Side-chain replacements in a minibinder against a sigma-70 region 2 protein

A lone tryptophan marks this site on an RNA polymerase sigma-70 region 2 domain-containing protein from Flavobacteriia. The site is largely helical and mixes phenylalanines and leucines with lysines and arginines. Mutants of a 68-residue minibinder were each ranked against the incumbent, the best design so far. All structures and binding effects described here were computed, and none was measured.

Target sequence: MQKSNYFIKGILESDEKIVTEIYNLFFHKVLSFVYKNNGQREDAEDIFQKALLQISARIKLRKLEVINNSFEAYLFTACKNLWRRELNKKQKRVTNHDVKELVNEELDMTYVLLEQERWELFRDKLEQLSGNCKHVLNLFLKKTSYDQIVKQLGYASETVARQRVFKCKAKLIEMIKADKRFRNLK

Starting binder: MSDSEFIFRLFIWLVLLTDESTSEEGRERFREEIKKYAKDPKFRKLVEEFAERMDELGYGEIFRKILN

Predicted structure:
């Protein structure tokens, strides 16, 4: 998890060492995918670079602050999507078998992207809660005992803390369901 | 994925599994996602612990049923 933030920061800052590390770690998988799907090394280099630029742009627009699952999975998904678009542009004929493979891989990548988007929605709404709700829900979800929640947050009793958790949970669910993104994440 | 992130993701799955508008196909997909993580004993334990915590809210059985 913190390793994904390391890569994200390196991309944002154009850190040559970190960018080189990203290429060394992840390019071979993209190269193999592109070779298997009617491409050449230059194509793989092009889409890998474009994927990093897309990630950088999303970070700068504050649309991507944390990659929840895996930087490798996110990057590879971006590369696969870019390659699919290049194949469509070149108007290459693809057999039914080849089309099926590209569609299946796109579906797998779609689930990875959906999982990331769900995490981002949850994080955004948790951060928008009142400070009290944010604190009590963080402790509750991390399995902090109610006696510790009472101590740390200054509640009168475990009963009060339980009631607060219930109300804060309901509010968070309400905010998640009201967000336009939620409809597309089901 | 850290323990904390997985626990927060379980909360999102709970919202998805209990939302009235979620299709049965979607519910099955989310159950399968949880099952995949639960193949790792660490994450399975986290699901069990989350289910215990959700018993207070009436949702613990949803997750225990997935683990069977």
């Amino acid at each position: 998890m913190q390793k994904s933030n390391y890569f994200i920061k390196g991309i944002l800052e154009s850190d040559e060492k970190i960018v080189t590390e990203i290429y060394n770690l992840f390019f071979h998988k993209v190269l193999s995918f592109v070779y298997k799907n009617n491409g050449q090394r230059e194509d793989a280099e092009d889409i890998f670079q474009k994927a990093l630029l897309q990630i950088s742009a999303r970070i700068k627009l504050r649309k991507l602050e944390v990659i929840n699952n895996s930087f490798e999975a996110y990057l590879f998904t971006a590369c696969k999507n870019l390659w699919r678009r290049e194949l469509n542009k070149k108007q290459k004929r693809v057999t039914n078998h080849d089309v099926k493979e590209l569609v299946n891989e796109e579906l797998d990548m779609t689930y990875v992207l959906l999982e990331q988007e769900r995490w981002e929605l949850f994080r955004d709404k948790l951060e928008q809660l009142s400070g009290n709700c944010k604190h009590v829900l963080n402790l509750f979800l991390k399995k902090t005992s109610y006696d510790q929640i009472v101590k740390q947050l200054g509640y009168a009793s475990e009963t009060v803390a339980r009631q607060r958790v219930f109300k804060c949970k309901a509010k968070l669910i309400e905010m998640i369901k009201a967000d336009k993104r939620f409809r597309n994440l089901k | 994925m850290s323990d904390s992130e997985f626990i927060f993701r379980l909360f999102i799955w709970l919202v998805l599994l209990t939302d009235e508008s979620t299709s049965e196909e979607g519910r099955e997909r989310f159950r399968e996602e949880i099952k995949k993580y639960a193949k790792d004993p660490k994450f399975r334990k986290l699901v069990e612990e989350f289910a215990e915590r959700m018993d207070e809210l009436g949702y613990g059985e949803i997750f225990r049923k997935i683990l069977n």

Binder helix 1 lay against target W119, F122 and L141, helix 2 passed R118, and helix 3 met F140 and K143. Below, residues numbered up to 68 belong to the binder, and higher numbers to the target.

1. F8R and F50Y replaced two phenylalanines: F8 rested against W119, F122 and L141, while F50 grazed L141. Introducing the pair was predicted to lower binding, so the start remained the incumbent. No reliable pose emerged. Burying a charge among F8's nonpolar neighbours was a plausible cost, although neither replacement was isolated.

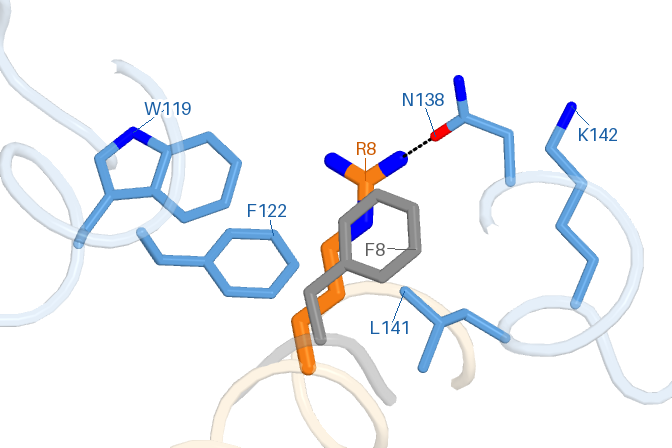
F8R near target W119, F122 and L141, with the old side chain gray, the new one orange and target residues blue. In every panel, a dashed line is a polar contact in that particular model; the description keeps to bonds found in a majority of the models.

2. F11N and E56R altered helices 1 and 3. F11 touched F122, L141, K169, L172 and I173; E56 hydrogen-bonded to Y146 and paired with R162. The takeaway was that predicted binding deteriorated sharply. The rejected mutant could not be placed with confidence. An arginine facing R162 may have turned attraction into repulsion, and asparagine may have suited its hydrophobic surroundings poorly.

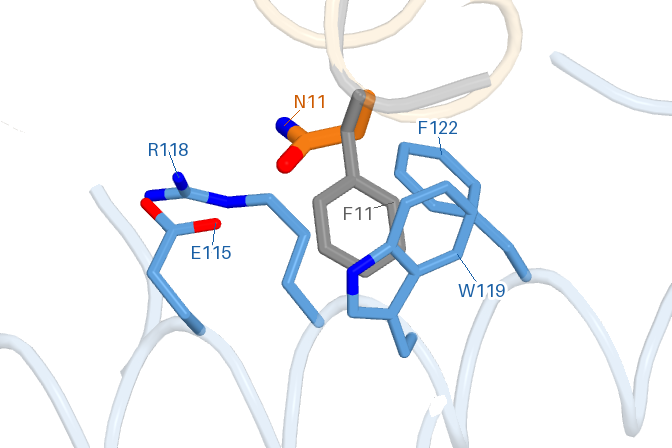
F11N with target E115, R118, W119 and F122, the old binder laid onto the new pose.

3. F8W enlarged the ring lying against W119, F122 and L141. The modelled binder was likely tighter than the incumbent, and succeeded it. W8 kept those partners and also reached L126, L137 and N138. The gain belonged to this single replacement, probably because the indole filled a hollow that phenylalanine had only partly occupied.

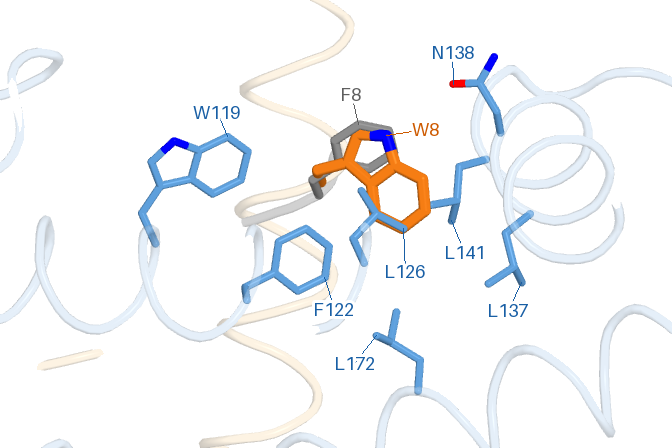
F8W among target W119, F122, L126, L137, N138 and L141.

4. D19N, Y37H and R53F changed three polar contacts. Loop residue D19 formed salt bridges with K177 and K186, Y37 hydrogen-bonded to E115, and R53 to the backbone of F140, K143 and T144. Introducing them lowered predicted binding greatly, and they were dropped. Without a dependable pose, the loss of D19's charge and R53's hydrogen-bond donors could only be suspected.

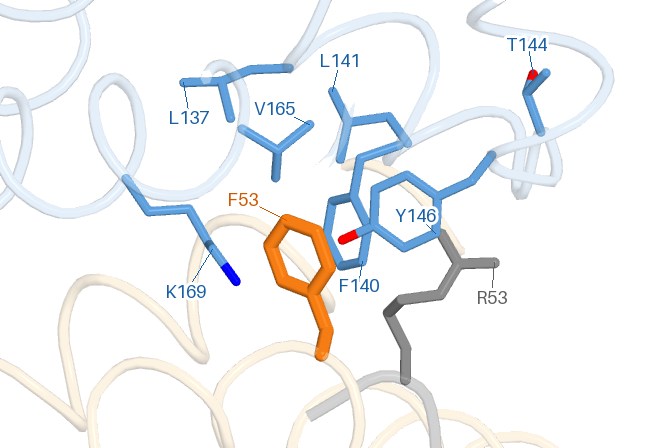
R53F beside target F140, L141, T144 and Y146.

5. I12M and L57D replaced an isoleucine touching W119 and F122 and a leucine touching F140 and K169. Here predicted binding improved greatly, and both were carried forward. M12 added contact with R118 and D57 formed a salt bridge with K169. E56 also engaged K169 and W8 hydrogen-bonded to N138, although polar links to E115 and R118 were lost. An acid beside lysine and a more pliable hydrophobic chain could each have contributed.

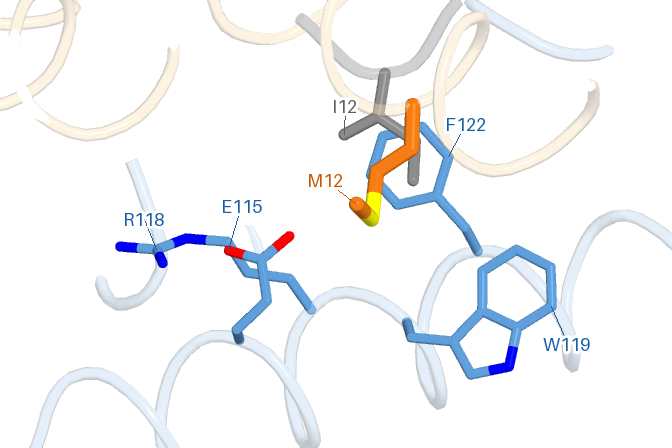
I12M beside target R118, W119 and F122.

6. M12I restored isoleucine where methionine met R118, W119 and F122, while F30I removed a helix 2 ring lying on R118 and K186. The computed binder was likely looser than the incumbent, which stood. I12 kept the same partners, but I30 only brushed R118. Either a stiffer, branched residue at 12 or reduced packing at 30 might have been responsible.

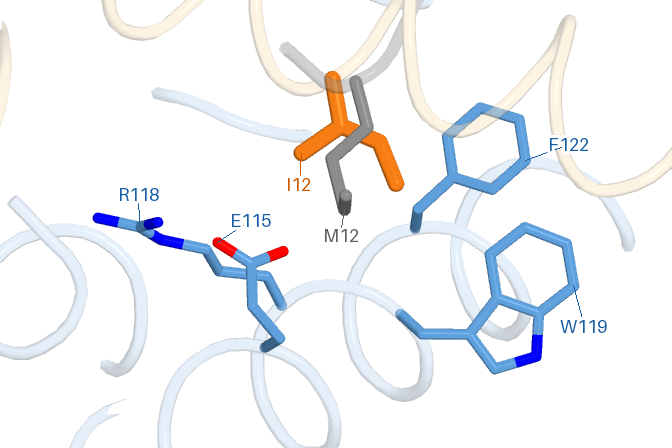
M12I beside target R118, W119 and F122.

7. R9F and M12F put rings in place of R9, which touched W119, and M12, which touched R118, W119 and F122. Introducing them was expected to weaken binding, and neither was kept. F9 still met W119, but F12 left it for L121 and I176, and W8 lost its hydrogen bond to N138. The added bulk may have unsettled helix 1.

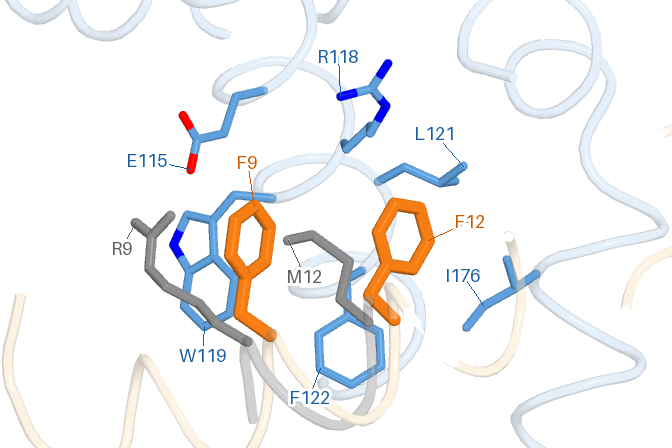
M12F and R9F with target R118, W119, L121, F122 and I176.

8. K36I replaced a helix 2 lysine that had no persistent target contact. The takeaway was poorer predicted binding, so lysine stayed. I36 likewise found no lasting partner, leaving the result unexplained by direct contacts. Elsewhere, the W8 bond to N138 and M12's contact with W119 disappeared, suggesting an indirect effect.

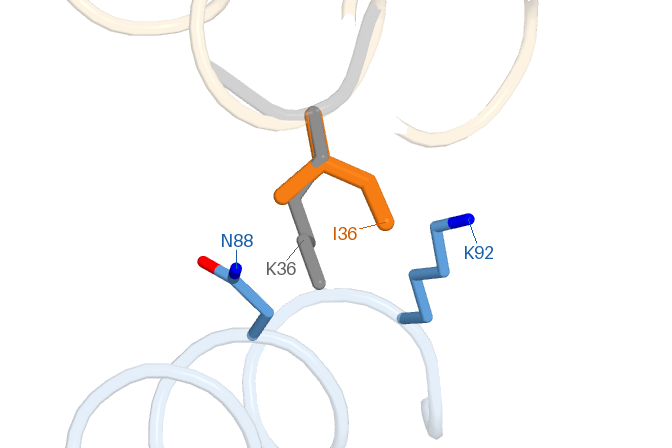
K36I with target N88 and K92, the old binder laid onto the new pose.

9. R29N and R53M removed two arginines. R29 paired with D108, while R53 lay against F140 and K143 and hydrogen-bonded to the backbone of F140 and T144. The mutant was predicted to be looser than the incumbent and was set aside. N29 touched Y111, and M53 touched F140, L141 and K143. Such packing apparently could not repay the missing polar bonds.

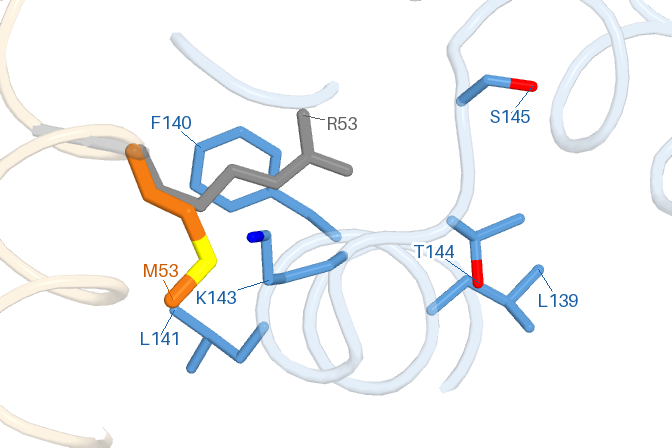
R53M beside target F140, L141, K143 and T144.

10. K36Q changed the lysine that lacked a steady partner, and R53W the arginine bonded to the backbone of F140 and T144. Introducing both cut predicted binding severely, and the incumbent remained. Q36 stayed unengaged, and W53 met F140 and K143 without those bonds. The pose shifted and W8 lost L137 and N138, perhaps because the bulky indole at 53 displaced the binder.

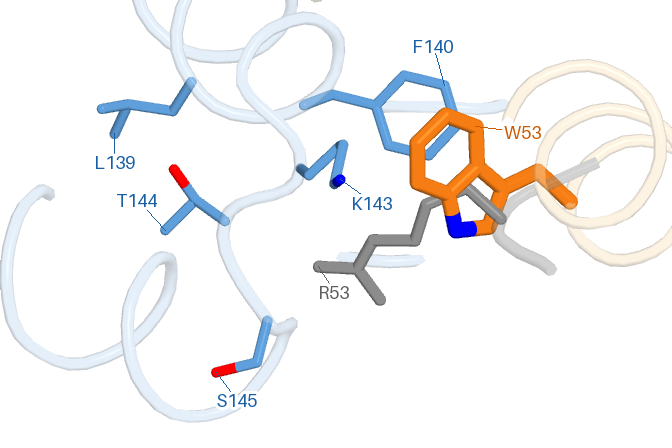
R53W beside target F140, K143 and T144.

11. S21G, G26S and F30I altered the first loop and helix 2. S21 hydrogen-bonded to K186, G26 had no stable contact, and F30 lay on R118 and K186. For this trio, computed binding improved, and the mutant became the incumbent. G21 and I30 only skimmed the target, but S26 hydrogen-bonded to R118 and the K186 backbone. Its hydroxyl may have outweighed the lost contacts, though the three effects were not separated.

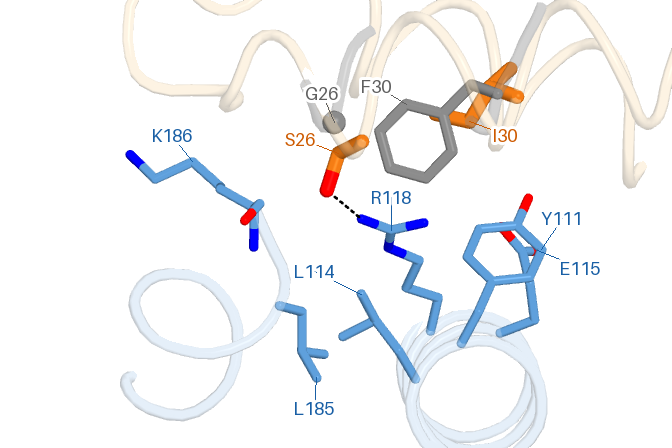
F30I and G26S near target E115, R118 and K186.

12. M54D, D55E and R64E made the binder more acidic. M54 rested on F140, whereas D55 and R64 had no regular target partners. The modelled binder was likely looser than the incumbent and was not retained. D54 paired with K169, but E56 lost its links to K169 and F140 and its hydrogen bond to Y146. The new acid may have competed for an already occupied lysine while sacrificing nonpolar packing.

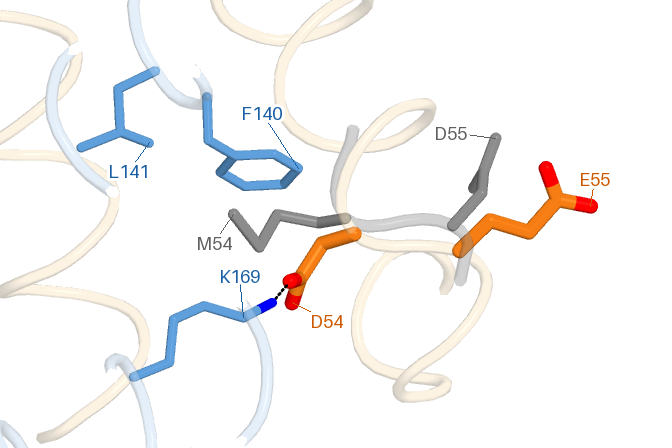
M54D and D55E near target F140, L141 and K169.

13. M12I, T22V and L46I each installed a branched side chain. M12 contacted R118, W119 and F122, T22 grazed K186, and L46 had no lasting target contact. Introducing them lowered expected binding, and none was kept. V22 settled against K186, I12 touched only F122 and I176, and W8 parted from N138. This suggested a preference for methionine at 12, although that position was never varied alone.

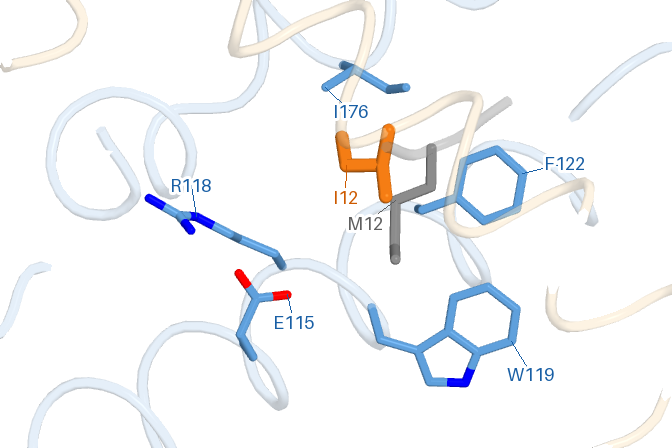
M12I with target R118, W119, F122 and I176.

14. F11G removed the side chain that lay among F122, K169, L172 and I173. The takeaway was that predicted binding held about steady, and the incumbent kept F11. G11 made only glancing contact with F122. The contacts did not explain this tolerance, but it cast doubt on ring loss as the cause of mutant 2's decline.

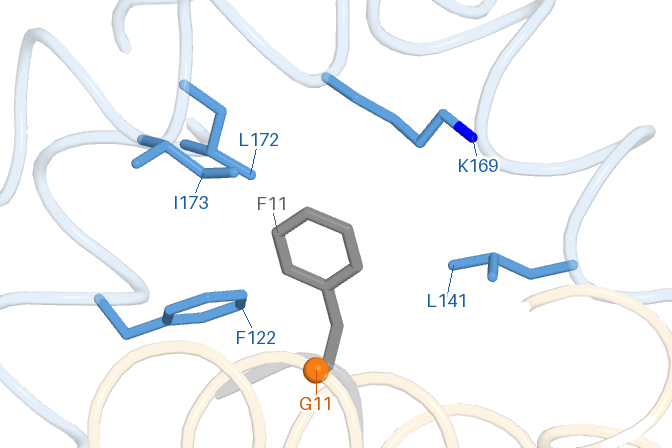
F11G among target F122, K169, L172 and I173.

15. V15I, F50Y and R53K changed residues touching, respectively, F182, L141 and the backbone of F140 and T144. In the prediction, the binder was roughly on par with the incumbent, which was retained. I15 additionally reached F122 and I173, Y50 stayed on L141, and K53 preserved the backbone hydrogen bonds, while E56 lost F140 and K169. Lysine seemed able to stand in for arginine, though gains and losses may have cancelled.

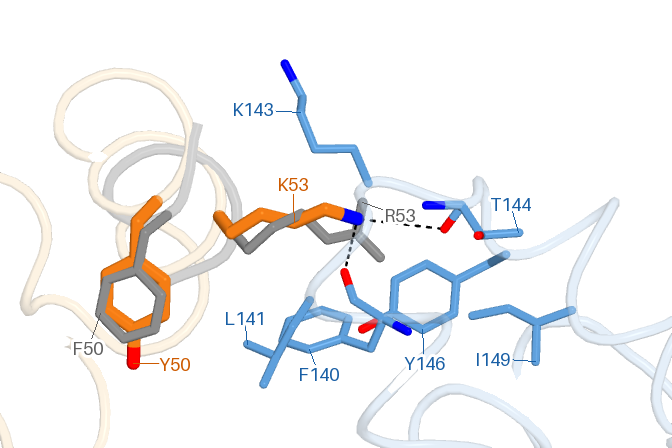
R53K and F50Y near target F140, L141, K143 and T144.

The best design overall was mutant 11, carrying F8W, I12M, S21G, G26S, F30I and L57D. Its predicted binding was far better than that of the start, and its interface was modelled with confidence.

Final binder: MSDSEFIWRLFMWLVLLTDEGTSEESRERIREEIKKYAKDPKFRKLVEEFAERMDEDGYGEIFRKILN

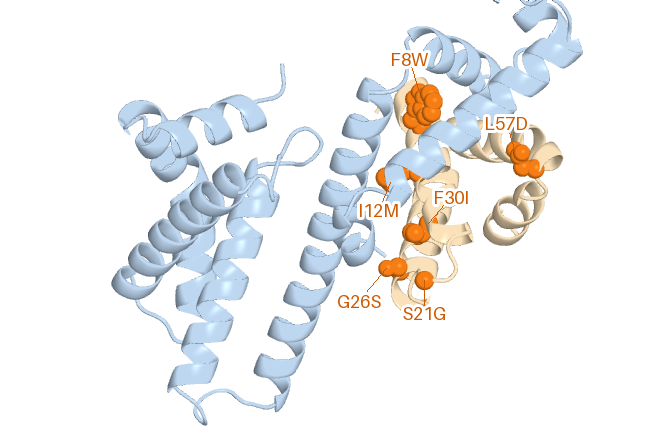
The whole final complex, with the target pale blue, the binder pale orange and side chains differing from the start as orange spheres.

The predictions favored a hydrophobic helix 1 flanked by polar anchors. The clearest preference was tryptophan at binder position 8, spanning target W119 to N138. Grouped replacements also supported flexible methionine at 12, serine at 26 beside R118 and K186, and a long, positively charged hydrogen-bond donor at 53. Acids at 19, 56 and 57 complemented target K177, K186, R162 and K169. The ring at 11 appeared dispensable despite its packing.

The predictions disfavored mutants with arginine at 8 or 56, isoleucine or phenylalanine at 12, hydrophobic residues at 53, or a further acid at 54, though each came with other replacements. Isoleucine at 36 was unfavorable on its own, even without a steady target contact.